Mutating a helical minibinder against a TipAS domain

The binder covered a largely helical surface of the TipAS antibiotic-recognition domain-containing protein from Candidatus Cryosericum odellii, where methionines and aromatic rings lay between charged side chains. All structures and binding effects described here were computed, and none was measured.

Target: MDKGETMDTTTMFDAFDEHALEEHRTKYAEEAQRKWGATDAWAESQRKTSAYTKEDWKRIQQEGAEIREGLAALMGRSPSDPDVQAQVKRFHEYMSTNFYACSLEMLSGLGDMYVSDPRFTATYDKVKPGLALFIRDAIKIYCTANGA

Starting binder, 94 residues: SIEEILQEMMDIMQSVDDEDEFEEAIEEMEELLEELREALREAEGSPSIEEMEDLVDAYFSVSSSMSPPARRAAMANVVLQLYILLYSSSDSSN

The binder's fourth helix initially lay along target W57, M95, F99, M106, L110 and M113, while its third met D117, R119 and F120. Each mutant was built on, and compared with, the best design so far, called the template. All mutations were in the binder.

Y87→L with S90→Q, at the end of helix 4, likely made the binder neither tighter nor looser than the template. Leucine kept the tyrosine's contact with target W57 and added K54, to which the longer glutamine also hydrogen-bonded. The pose shifted, and contacts lost elsewhere may have offset these gains.

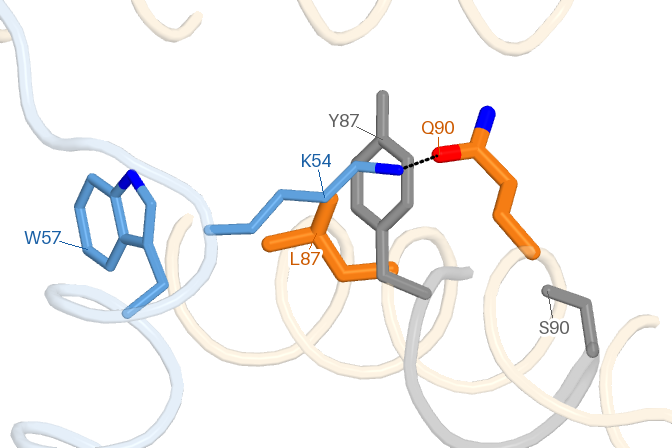
Y87→L and S90→Q beside target K54 and W57, with old side chains gray, new ones orange and target residues blue. Dashes in these pictures mark polar contacts in a single prediction; the description keeps to bonds found in a majority of the models.

The mutant carrying E8→R, D11→N, D17→E and E24→F was predicted to bind on par with the template. Position 11, in helix 1, traded target Q46 for W42. The other positions made no steady contact before or after, which probably explained their tolerance.

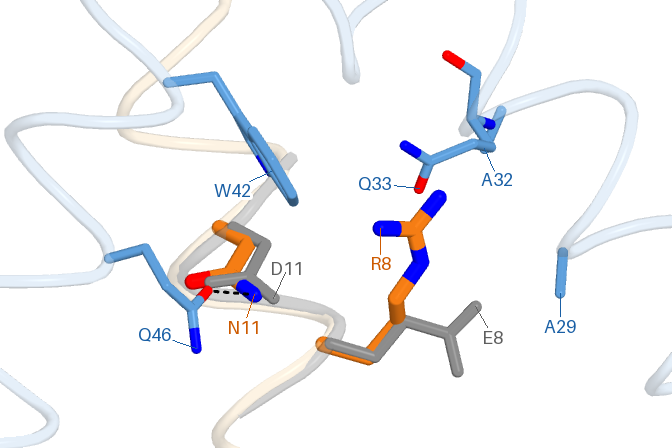
D11→N and E8→R, with target Q33, W42 and Q46.

Next came Q14→Y, L55→I, Y59→M and A74→Y, which together greatly worsened predicted binding and left no reliable pose. Binder L55 had rested on target F120, and A74 on M113. A tyrosine may not have fitted where the alanine sat, but no single mutation could be blamed.

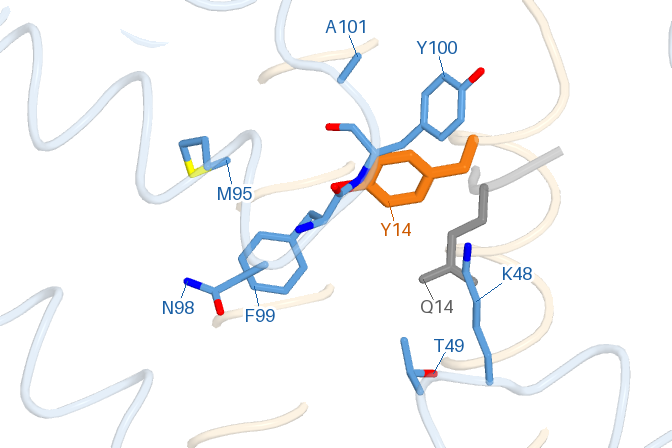
Q14→Y laid onto the earlier pose, near target T49, F99 and Y100.

With S88→N installed, the design was modelled as an equivalent binder. The serine, in helix 4, had only grazed target Q61, whereas asparagine hydrogen-bonded to it. Such a bond may do little more than replace one to water.

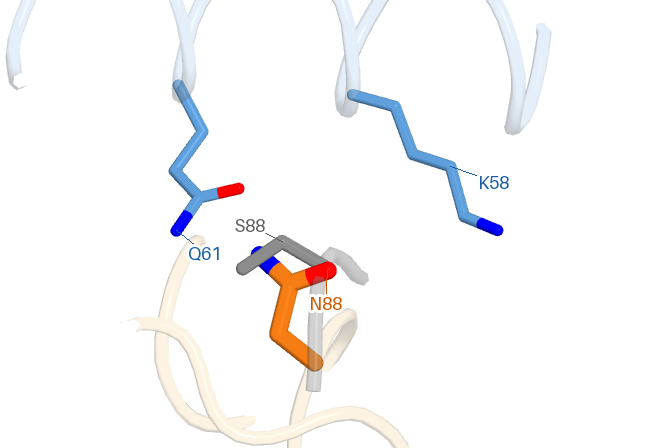
S88→N beside target K58 and Q61.

Swapped into the template, V16→W, E24→R, A58→E and Y83→I severely impaired computed binding. No pose could be trusted. Binder A58, in helix 3, had sat against target R119 and F120, and Y83 against W57. Glutamate might have paired with the arginine, but could also have crowded it and brought charge close to target D117.

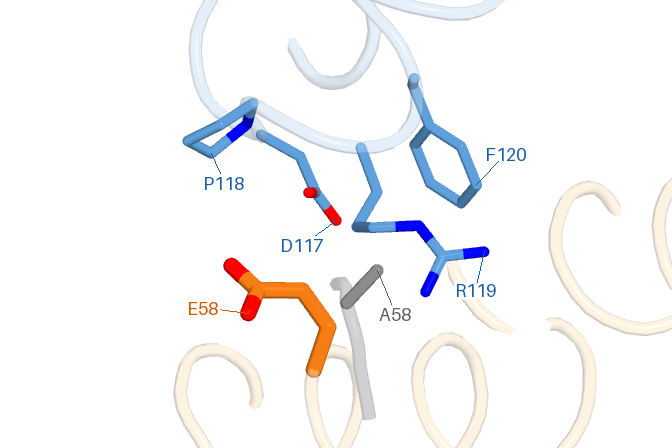
A58→E near target D117, R119 and F120.

E24→D, A58→Q, S61→T and A70→S likely made the binder looser, again without a dependable pose. Binder S61 had hydrogen-bonded to target D117 and R119, and A70 had skimmed G109. Lengthening residue 58 or branching residue 61 may have disturbed the close fit of helix 3.

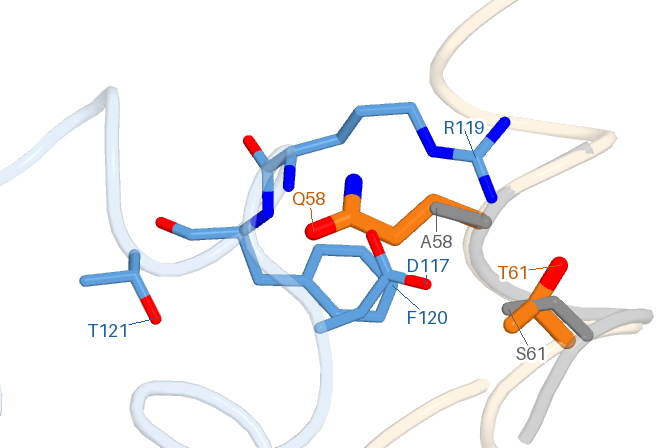
A58→Q and S61→T laid onto the earlier pose, near target D117, R119 and F120.

The D11→E, E19→N, D54→S and Y83→F mutant was expected to bind about as well as the template. Binder E11 hydrogen-bonded to target Q46, and N19 replaced a like-charge approach to E105 with a hydrogen bond. Against that, S54 nearly lost target R119. Phenylalanine at 83 still met target W57, so that contact did not need the hydroxyl.

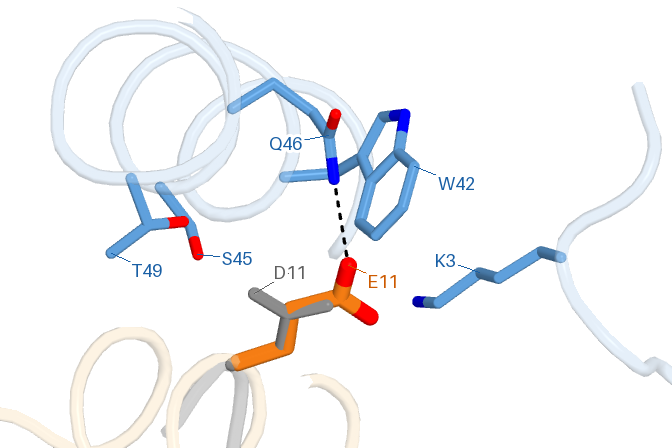
D11→E with target W42, Q46 and T49.

Another mutant combined E21→Q, E24→K, L55→R and A58→F, which sharply worsened predicted binding and gave no credible pose. It put a charge where leucine had covered target F120, and a ring in place of the neighboring alanine. Glutamate, glutamine and phenylalanine at 58 had all accompanied losses, suggesting limited room, although each came with other mutations.

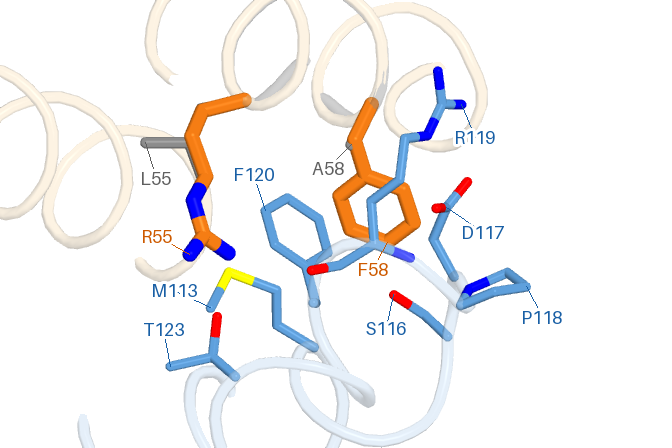
A58→F and L55→R laid onto the earlier pose, near target D117, R119 and F120.

With D17→L and D57→E installed, the binder was computed to match the template. Loop position 17 stayed clear of the target, and position 57 still only brushed target R119. A shifted pose added contacts elsewhere without evident benefit.

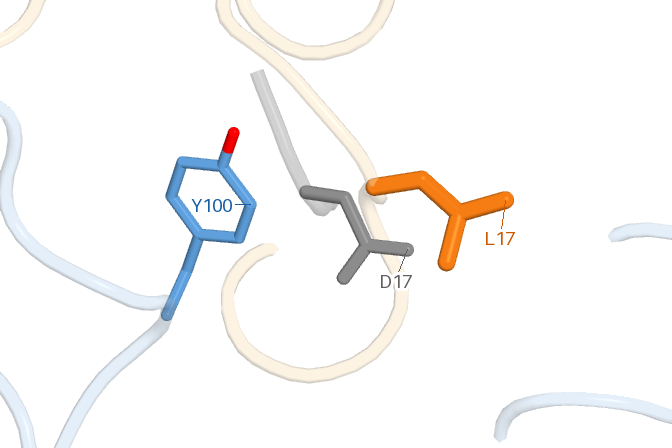
D17→L with target Y100.

Introduced together, A76→L and S88→V boosted predicted binding. Both helix 4 positions had hardly reached the target. Leucine now lay against target Y100, and valine against K58 and Q61. The extra nonpolar bulk presumably filled gaps, though the two contributions could not be separated. This mutant became the template.

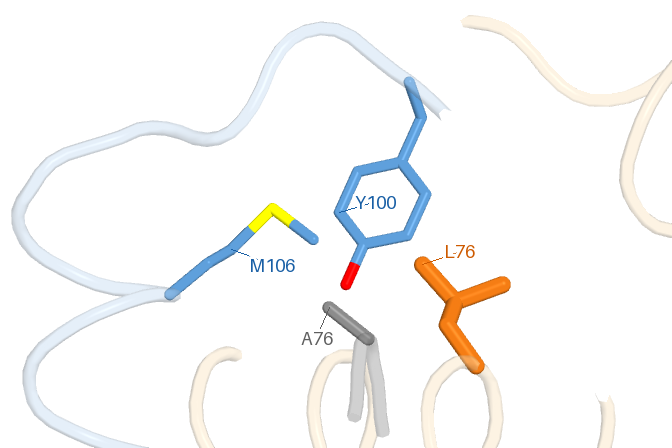
A76→L beside target Y100 and M106.

R72→F likely made the binder much tighter than the template. The arginine, early in helix 4, had touched target M106; phenylalanine packed against both M106 and Y100. An uncharged ring plausibly suited this methionine and aromatic patch better than a flexible cation did. As the pose shifted, binder Q14 hydrogen-bonded to the backbone of target F99, the binder's V16 backbone bonded to Y100, and binder F22 settled against the same tyrosine. The mutation was carried forward.

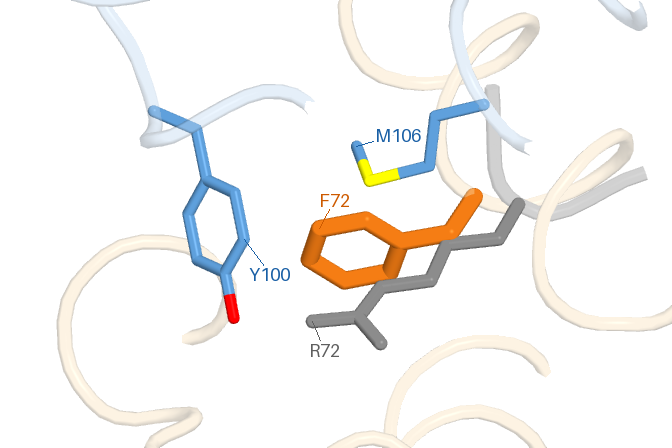
R72→F beside target Y100 and M106.

The Q14→R, F22→L, A70→V and N77→Q mutant was predicted to bind more weakly than the template. Binder V70 reached target E105 and G109, and Q77 exchanged M113 for hydrogen bonds to Y114 and Y124. However, R14 bonded to target Q46 and T49 instead of the F99 backbone, and L22 lost the phenylalanine's hold on Y100 and M106. The bond from binder V16 also disappeared. Losses around target Y100 apparently outweighed the new contacts.

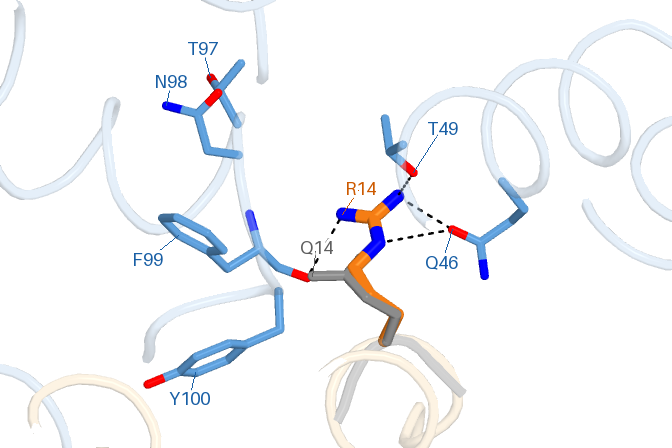
Q14→R with target Q46, T49, F99 and Y100.

Then came A73→Y, which left modelled binding about the same. Alanine, in helix 4, had touched target M106 and L110. Tyrosine kept both, added M95, Y100 and C102, and hydrogen-bonded to the backbone of M95 and Y100. Meanwhile binder F72 lost target M106 and L76 lost M95, so the ring seemed to take over its neighbors' contacts.

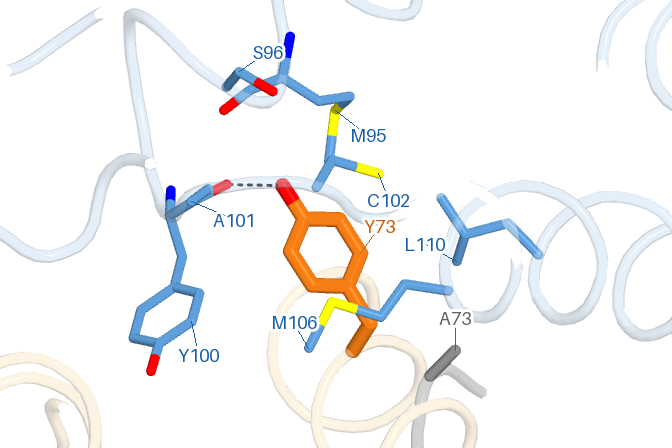
A73→Y among target M95, Y100, C102, M106 and L110.

With S63→L and L86→Y installed, the design was predicted to be a far inferior binder. Neither position, in helices 3 and 4, steadily touched the target before or after, so direct contacts did not explain the drop. The pose did move, and binder Q14, V16 and F22 lost their interactions with target F99 and Y100, perhaps because the binder's own packing had changed.

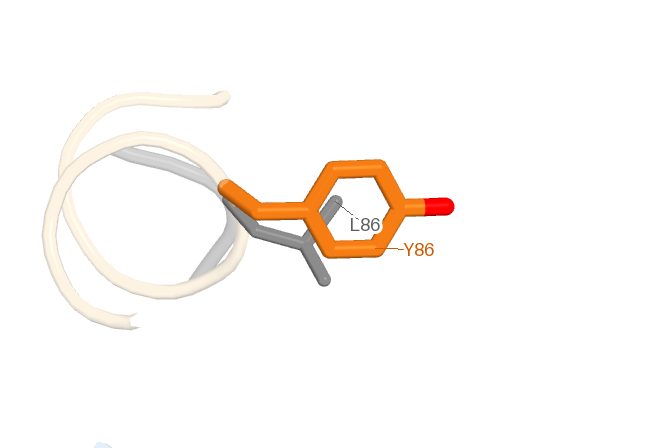
L86→Y, with no target residue near enough to be drawn.

Swapped into the template, D57→E and V78→A did not appreciably alter computed binding. Position 57 again just grazed target R119. Alanine, in helix 4, lost the valine's contact with target F120, but binder V62 took up that ring, possibly compensating.

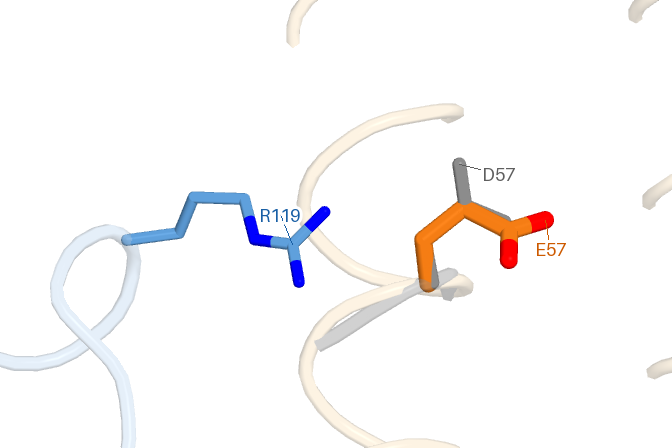
D57→E beside target R119.

D54→E, L80→I, Q81→M and S93→D likely made the binder tighter. Position 54 stayed on target R119, and isoleucine at 80 kept F99 while trading W57 for M95. Methionine reached target T123, where glutamine had made no steady contact, and position 93 lost its faint touch on Q61. In the shifted pose, binder M10 met target W57, E51 formed a salt bridge with K126, and N77 hydrogen-bonded to Y114. Better nonpolar packing along helix 4 may have helped, but no mutation was isolated. All four were kept.

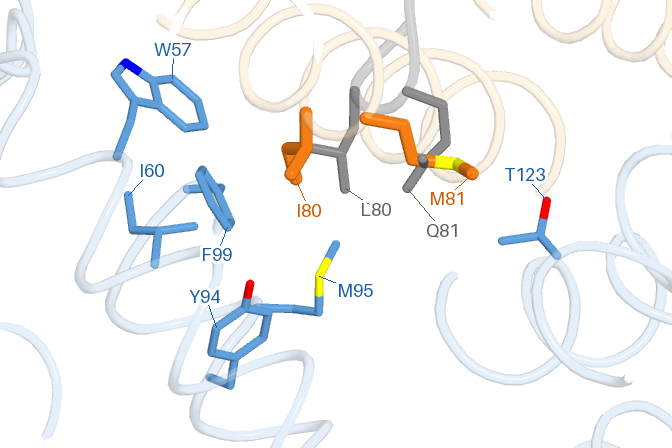
L80→I and Q81→M among target W57, M95, F99 and T123.

That mutant was the best overall, with a confidently modelled interface and far better predicted binding than the start. It carried D54→E, R72→F, A76→L, L80→I, Q81→M, S88→V and S93→D.

Final binder: SIEEILQEMMDIMQSVDDEDEFEEAIEEMEELLEELREALREAEGSPSIEEMEELVDAYFSVSSSMSPPARFAAMLNVVIMLYILLYVSSDSDN

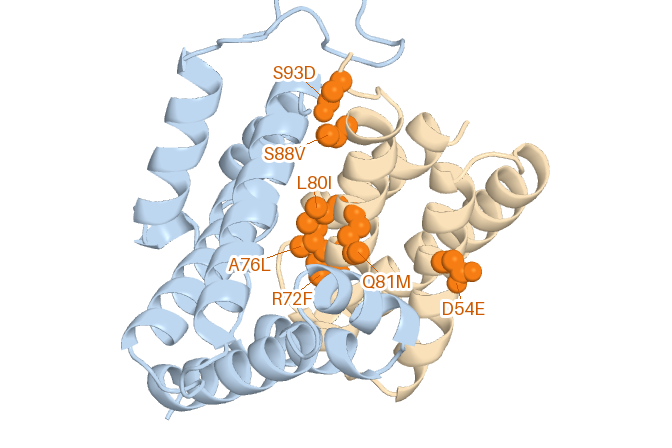
The final complex, target pale blue and binder pale orange, with side chains that differ from the start as orange spheres.

The predictions favored, above all, an aromatic ring at binder position 72 against target Y100 and M106, supported by binder F22 and by hydrogen bonds from Q14 and the V16 backbone. They also favored aliphatic side chains along helix 4: L76 and I80 on target M95 and F99, M81 on T123, and V88 on W57, K58 and Q61. Binder Y83 and Y87 also covered target W57, though phenylalanine and leucine, respectively, were tolerated. On helix 3, the safest choices were leucine at 55 against target F120, alanine at 58 and serine at 61 near D117, and acidic residues at 51 and 54 facing K126 and R119.

On evidence from combined mutations, the predictions argued against enlarging binder positions 58 and 74, pairing S63→L with L86→Y, or loosening the contacts around target F99 and Y100. Added hydrogen bonds alone brought no predicted gain.